# Side-chain preferences at a helical surface of a rubrerythrin domain

The target was a rubrerythrin diiron-binding domain-containing protein from Thermotogae, with the sequence: MLSPHEILELAMKIEEVGVSFYRELAENVEDENKRSLFRYLSKQEEGHVETFKFLLRKFEEESLELINWDDSEAYVEDLANGSVFSRSLHDSMSSSDYQKIISLAIEAEKKSIAFYESIQKNARFTTADALKRIIEEENNHIELLKGMI

The starting design was an 89-residue minibinder: MSERERRILMLEFLDALNNMLIGRAERLMAAVARRIAELERELERDPDSPKLQRALAKAKRVYRSLEILRKEIIEFRDEIRAELAEARQ

Structure prediction before any mutation:
């Protein structure tokens, strides 16, 4: 069973990947509005990293049972989504098709939401509340990305 | 920064990302393996339990999926490392 510490650390690392992803997109787009949006998204992901760091510091007073064996296949799906995201970044190094990249970013955000929802069900008060806010922000990211198409 | 330098930075990021994913897969596999062992012991005490049989079958499927996925991620990271070595030459 993954410890609550390991689960929170994993969530933090997922958000760190998002920071780098959006920062790289911002550096490779010429449209100022798109650049500003990507910088905003990168900054939002940085805020999520700080939230998870805070939760790790508060961890010892919260008992967290994050593994839901009824939903255990969701953990495989989330890992697969991380691999797809990694491959999509690699593909973007040889392509300048930003509409394809935006579509991949939308899919990655949806998969992150699914993962956070699966662990939220068993999370205690502070962690469950933080996950709720992050899920709401990730949904807002999807709407912003859709507006870029 | 040159195109070569930007490519090296992106490849270094991808290497770090894939190493994180591999570690995650390994931690999940360890947790699932412990669950399988627990279910096997419970099933010895109640061999005809459809609930335990279904839970064990599911845990084994999850483990195999993680095993396959971990292997695929390692293969991709090795490709990234080969590209990184070439780019640094």
């Amino acid at each position: 069973m993954l410890s609550p510490h390991e689960i929170l650390e994993l969530a933090m690392k997922i958000e760190e990947v998002g920071v780098s992803f959006y920062r790289e997109l911002a550096e490779n787009v010429e449209d100022e509005n798109k650049r500003s949006l990507f910088r905003y998204l990168s900054k939002q992901e940085e805020g999520h990293v700080e939230t998870f760091k805070f939760l790790l510091r508060k961890f010892e007073e919260e008992s967290l049972e994050l593994i839901n064996w009824d939903d255990s296949e969701a953990y495989v799906e989330d890992l697969a989504n991380g691999s797809v995201f990694s491959r999509s970044l690699h593909d973007s190094m040889s392509s300048s098709d930003y509409q394809k990249i935006i579509s991949l970013a939308i899919e990655a955000e949806k998969k992150s939401i699914a993962f956070y929802e699966s662990i939220q069900k068993n999370a205690r008060f502070t962690t469950a509340d933080a996950l709720k806010r992050i899920i709401e922000e990730e949904n807002n990211h999807i709407e912003l990305l859709k507006g870029m198409i | 920064m040159s195109e070569r330098e930007r490519r090296i930075l992106m490849l270094e990021f991808l290497d770090a990302l894939n190493n994180m994913l591999i570690g995650r897969a390994e931690r999940l596999m360890a947790a699932v393996a412990r669950r399988i062992a627990e279910l096997e012991r419970e099933l010895e005490r109640d061999p005809d339990s459809p609930k335990l049989q279904r839970a064990l079958a599911k845990a084994k499927r999850v483990y195999r999926s993680l095993e396959i996925l971990r292997k695929e991620i390692i293969e991709f990271r090795d490709e990234i490392r080969a590209e990184l070595a070439e780019a640094r030459q």

Every complex described here was modelled, and every outcome was a prediction rather than a measurement.

Two binder helices lay across a largely helical site. The first ran from target Met93, past Leu89, Phe85 and Leu79, to Trp69. The second ran back from target Glu73, over Val76, to His90. Each variant was compared with the template, the best design up to that point.

## The Trp69 end and the central helix

The first variant combined Val32Ala and Glu72Gln. Binder Val32 had rested on target Trp69, while Glu72 only grazed target Arg87. The pair was predicted to be tolerated, and the template was kept. Both contacts persisted, and binder Val62 also reached Trp69, suggesting that position 32 did not need the full bulk of valine.

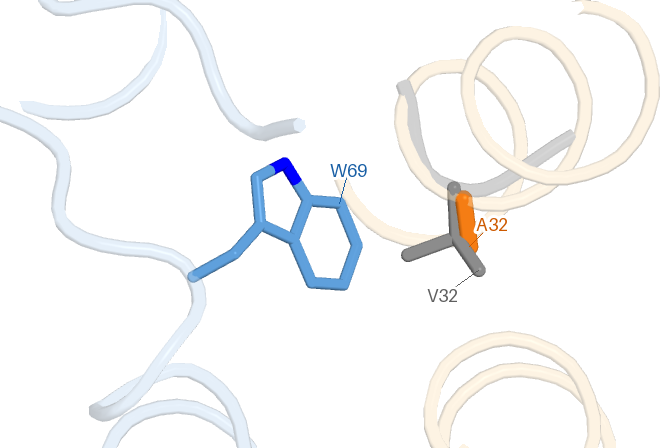
Val32Ala beside target Trp69, with the old side chain in gray, the new one in orange and target residues in blue. The close-ups each come from a single predicted structure, whose polar contacts are dashed; the text follows the consensus of the predictions, so the two can differ.

Met10His, Ala31Trp and Leu66Trp replaced residues that had touched target Met93, Met1 and Val76, respectively. This variant ranked lower and could not be placed reliably on the target. Crowding by the tryptophans or the polarity of histidine may have contributed, but their effects were inseparable.

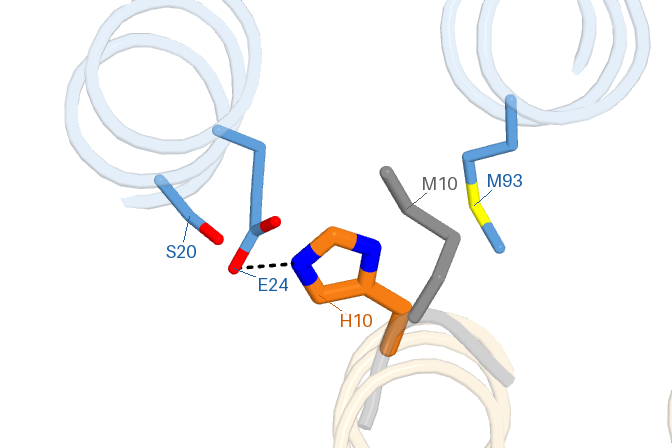
Met10His with target Ser20, Glu24 and Met93.

Leu28Phe and Val32Thr came next. Binder Leu28 had lain against target Leu2 and Tyr75, and Val32 against Trp69. Together the edits were predicted to improve binding, and both entered the template. Phe28 met target Trp69, Ser72 and Tyr75, while Thr32 kept the Trp69 contact and binder Ser65 left target Val76. Packing among aromatic rings was a plausible explanation, although Phe28 was never tested alone.

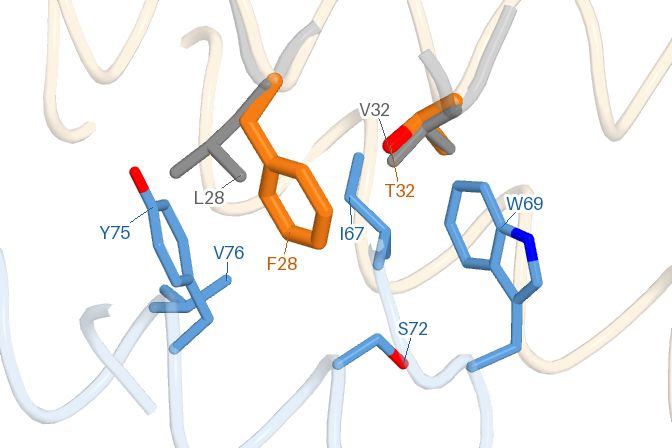
Leu28Phe and Val32Thr with target Trp69, Ser72 and Tyr75, the old binder overlaid on the new pose.

Leu21Tyr enlarged a residue that sat over target Gly82. The variant ranked level with the template and was not adopted. The tyrosine spread over target Leu79, Gly82 and Ser83 and hydrogen-bonded to the Gly82 backbone. Glycine's lack of a side chain probably left room for the ring, but losses elsewhere, including binder Phe13 against target Val17, may have offset the gain.

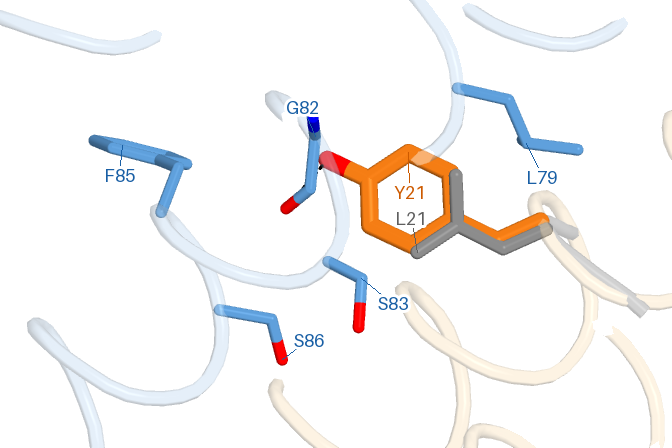
Leu21Tyr with target Leu79, Gly82 and Ser83, the old binder overlaid on the new pose.

One helical turn along, Ala25Phe altered a residue that just brushed target Leu79. This single edit was expected to hurt, and it left the binding arrangement uncertain. The small alanine may have allowed a close approach that a ring obstructed.

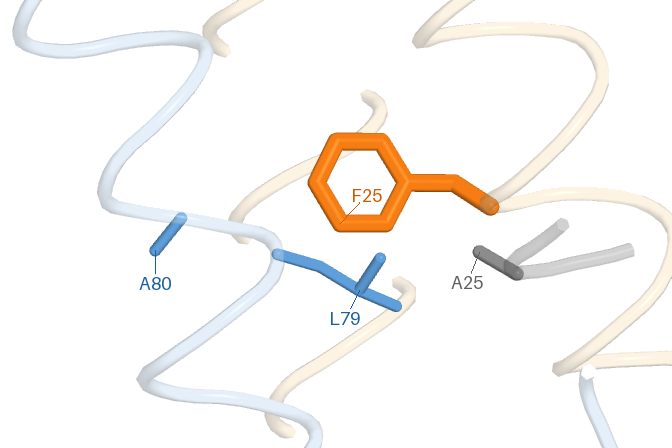
Ala25Phe with target Leu79 and Ala80.

Met10Pro, Leu69Val and Phe76Leu touched both helices. Binder Met10 had contacted target Met93, Leu69 had covered Leu79 and Ala80, and Phe76 had spanned Ser86, Arg87 and His90. The set was predicted to impair binding, and no dependable complex emerged. Proline could have disrupted the first helix, while the two smaller side chains could have left gaps.

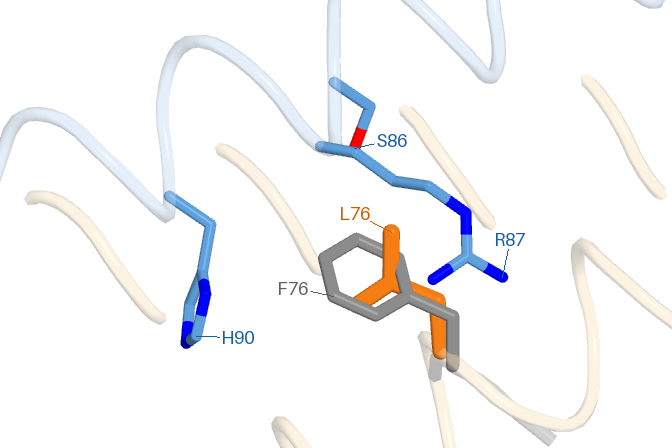
Phe76Leu with target Ser86, Arg87 and His90, the variant overlaid on the earlier pose.

Asn18Tyr and Arg35Tyr replaced, respectively, a hydrogen-bond partner of target Ser86 and a residue resting on target Trp69. The variant ranked much lower, with no trustworthy placement. Tyrosine may have been too large to reproduce the short link to Ser86, though either edit could have been responsible.

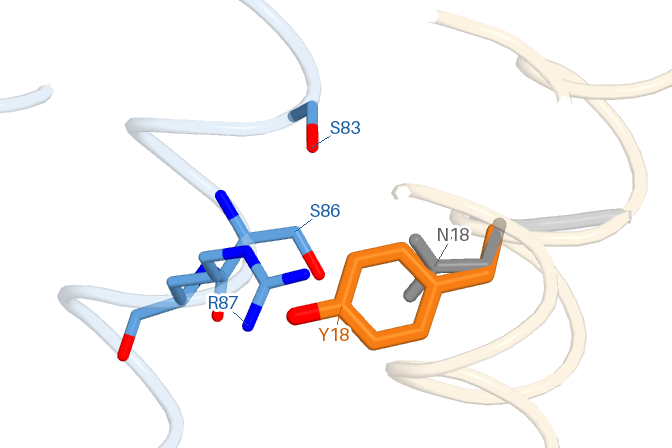
Asn18Tyr with target Ser83, Ser86 and Arg87, the variant overlaid on the earlier pose.

## The binder's amino terminus and hydrophobic face

Arg6Val removed a side chain that packed against target Glu24 and formed a salt bridge with it. The edit was predicted to be advantageous and was carried forward. Val6 touched target Phe21, while binder Leu9 gained target Val17 and Ser20, and binder Phe13 gained Ile14. Exposed salt bridges often contribute little because water competes for the charges, and a compact side chain may have let the helix settle closer.

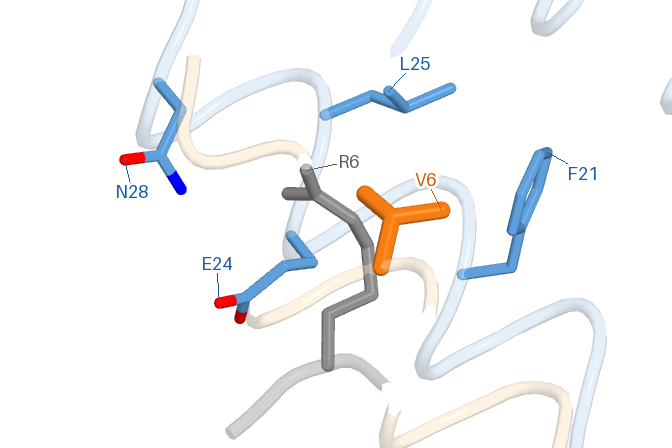
Arg6Val with target Phe21, Glu24, Leu25 and Asn28.

Glu3Ser shortened a residue that touched and hydrogen-bonded to target Ser96. Predicted binding was essentially unchanged, so the template stood. Serine kept the contact without the hydrogen bond, and binder Met10 lost target Phe21. The peripheral bond apparently mattered little.

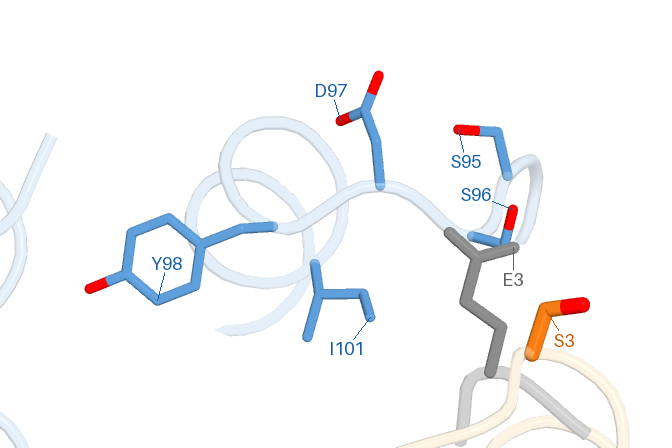
Glu3Ser with target Ser95, Ser96 and Asp97.

Leu14Lys, Leu17Lys and Ala31Met were made together. Binder Leu14 had packed against target Ser86, Leu89 and His90, and Leu17 against Phe85 and Ser86, whereas Ala31 only skimmed Ile67 and Trp69. The combination was predicted to be severely damaging and yielded no convincing complex. The likeliest cause was the cost of burying charged lysines against a largely nonpolar patch.

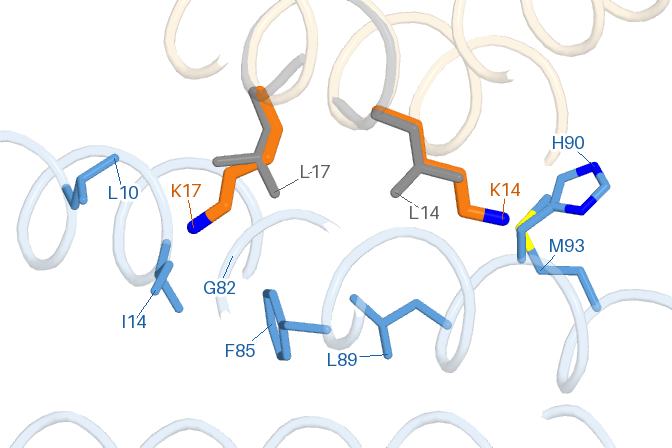
Leu14Lys and Leu17Lys with target Phe85, Leu89 and His90, the variant overlaid on the earlier pose.

Met1His changed the binder's terminal residue, which lay on target Leu25, Asn28 and Tyr98, and Val62Arg changed one that lay on target Ser72 and Glu73. The pair ranked far below the template, and its position on the target was unresolved. Despite the nearby glutamate, arginine may have been too long for the space, although the loss of methionine could also have mattered.

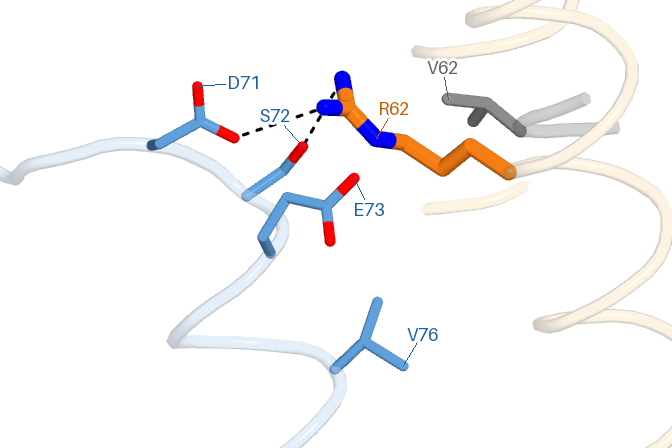
Val62Arg with target Asp71, Ser72, Glu73 and Val76.

The next variant carried Glu5His, Thr32Phe and Leu66Val. Binder Glu5 had sat near the like-charged target Glu24, Thr32 on Trp69, and Leu66 on Val76. These edits were expected to hurt binding. His5 hydrogen-bonded to target Asn28, Val66 retained Val76, and Phe32 reached Trp69 and Ser72. However, binder Phe28 lost Trp69, suggesting that the two rings competed for one surface, and binder Leu9 and Met20 also lost contacts.

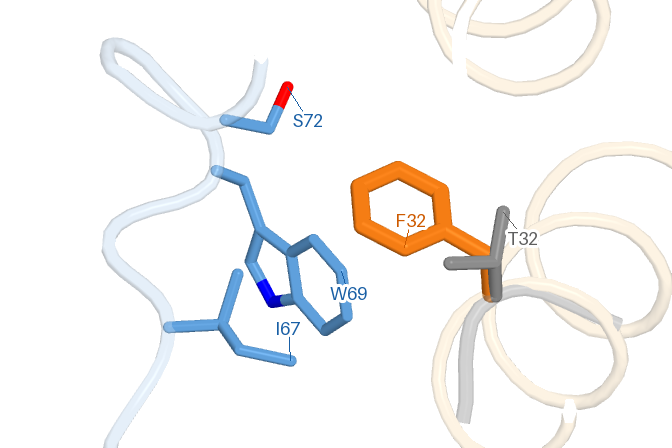
Thr32Phe with target Ile67, Trp69 and Ser72, the old binder overlaid on the new pose.

Leu17Asn altered only the leucine packed against target Phe85 and Ser86. It was predicted to impair binding. Asparagine formed a hydrogen bond to Ser86 but gave up Phe85, and binder Leu9 shifted from target Val17 and Ser20 to Glu24 and Leu25. Like the earlier lysine variant, this suggested that position 17 needed a hydrophobic side chain.

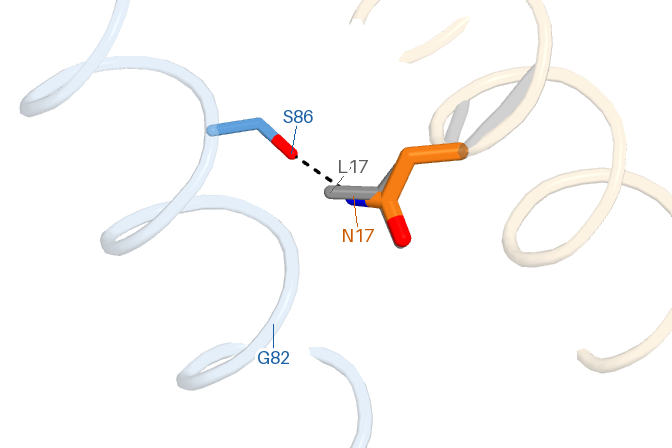
Leu17Asn with target Gly82 and Ser86, the old binder overlaid on the new pose.

## Contacts around Met93, His90 and Lys13

Ala25Phe was then combined with Leu66Arg and Phe76Asp. The original residues had touched target Leu79 lightly, Val76, and the Ser86, Arg87 and His90 patch, respectively. The variant was expected to hurt binding badly, and modelling gave no reliable arrangement. Phe25 had already ranked lower alone, and replacing two hydrophobic contacts with charges probably added to the penalty.

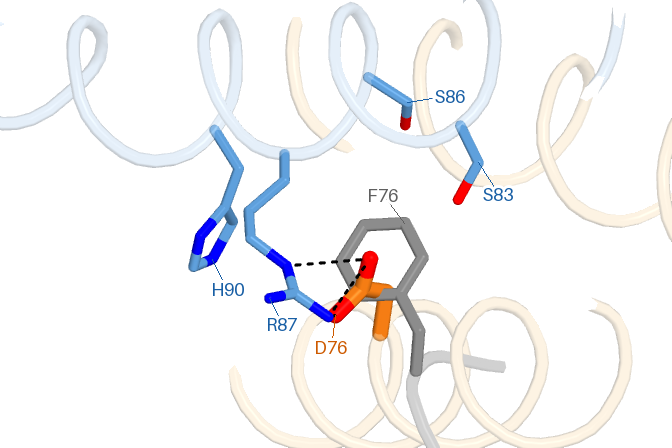
Phe76Asp with target Ser83, Ser86, Arg87 and His90.

Met10Phe was paired with Glu79Gln. Binder Met10 had packed on target Phe21 and Met93, while Glu79 had no lasting contact. The variant ranked higher and became the template. Phe10 kept both partners and added target Leu89 and Leu104, whereas Gln79 only brushed His90. Better filling of a hydrophobic pocket was the probable reason, consistent with the lower ranks of the histidine and proline variants, though none isolated position 10.

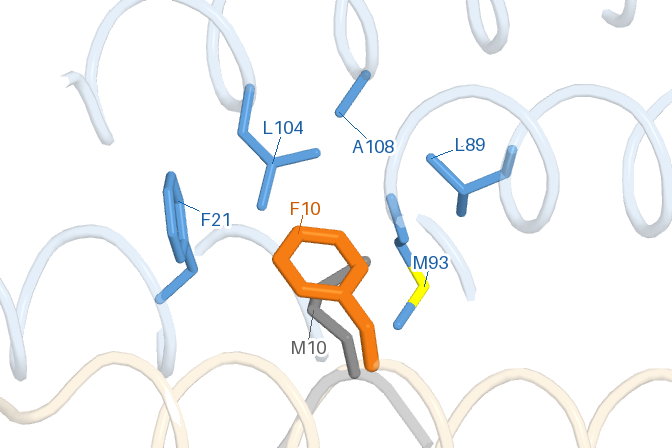
Met10Phe with target Phe21, Leu89, Met93, Leu104 and Ala108.

Met20Tyr and Val62Thr each introduced a hydroxyl group. Binder Met20 had lain across target Glu9, Leu10 and Lys13, and Val62 on Ser72. The pair was predicted to be highly damaging. Yet Tyr20 hydrogen-bonded to Glu9 and the Leu10 backbone, and Thr62 to Ser72. Binder Leu9 lost target Val17 and Ser20, and binder Phe13 lost Lys13. The new bonds may not have repaid the cost of shedding water, but the contacts did not explain so large a drop.

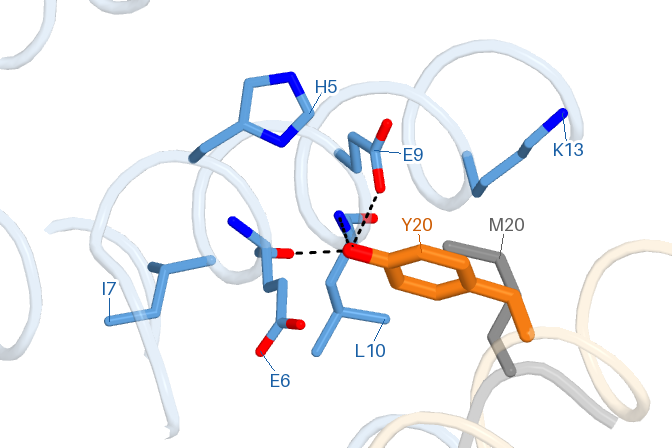
Met20Tyr with target Glu6, Glu9, Leu10 and Lys13.

Leu11Tyr, Phe13Gln and Asn19Thr all fell in the first helix. Binder Leu11 had touched target Met93, Phe13 had contacted Lys13, Ile14, Val17, Phe85 and Leu89, and Asn19 had no stable partner. The set was predicted to improve binding greatly, and all three edits were kept. Gln13 hydrogen-bonded to target Lys13 and retained Val17, Tyr11 grazed His90, Met93 and Ser94, and Thr19 remained without a partner. Binder Val6 gained target Arg23, Glu24 and Glu27, while binder Met1 and Leu9 lost contacts. The helix may have reseated more favorably, but no single edit could be credited.

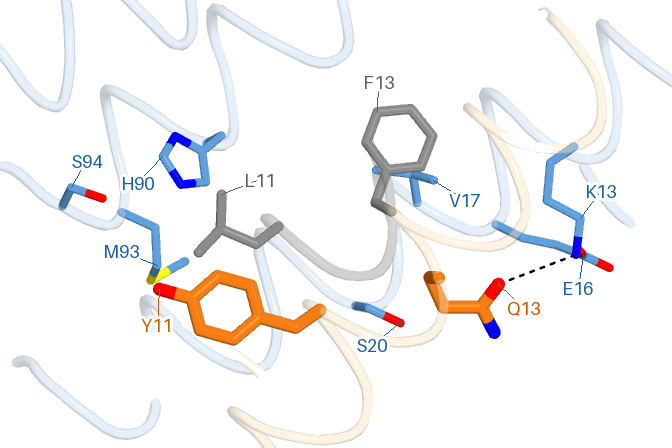
Phe13Gln and Leu11Tyr with target Lys13, Val17, His90, Met93 and Ser94.

## The interface as a whole

That variant was the best overall, ranking far above the starting design with a confidently modelled interface. It carried Arg6Val, Met10Phe, Leu11Tyr, Phe13Gln, Asn19Thr, Leu28Phe, Val32Thr and Glu79Gln.

Its sequence was: MSEREVRILFYEQLDALNTMLIGRAERFMAATARRIAELERELERDPDSPKLQRALAKAKRVYRSLEILRKEIIEFRDQIRAELAEARQ

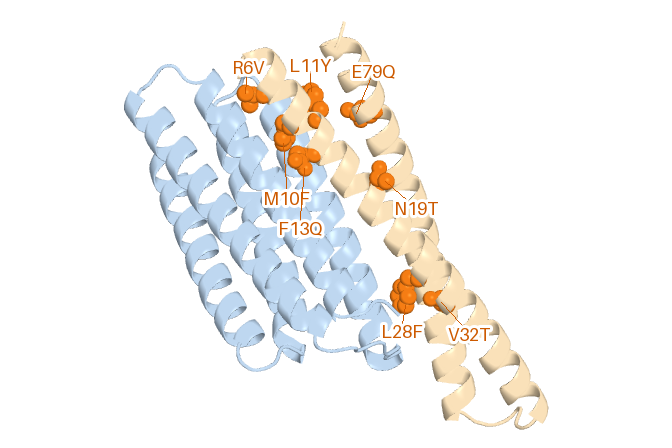
The final complex, with the target in pale blue, the binder in pale orange and side chains differing from the start as orange spheres.

The predictions favored a hydrophobic strip with an aromatic anchor near each end: binder Phe10 among target Phe21, Leu89 and Met93, and binder Phe28 against target Trp69 and Tyr75. Between them, they favored leucines at binder positions 14 and 17, with leucine or tyrosine at 21. Small side chains suited positions 6, 25 and 32. Binder Met20, Val62, Leu66, Leu69 and Phe76 appeared worth keeping nonpolar and at their original size, although they were only changed in combinations.

The favored design also held polar links from binder Gln13 to target Lys13, Asn18 to Ser86, Arg7 to Glu24, Arg24 to Glu9, Arg61 to Glu73 and Glu83 to His90. The predictions argued against charges in the hydrophobic strip, proline within the first helix, and bulky rings at position 25 or beside Phe28. They also cautioned against treating an added hydrogen bond as a gain in itself, especially at position 17, where it replaced packing on target Phe85.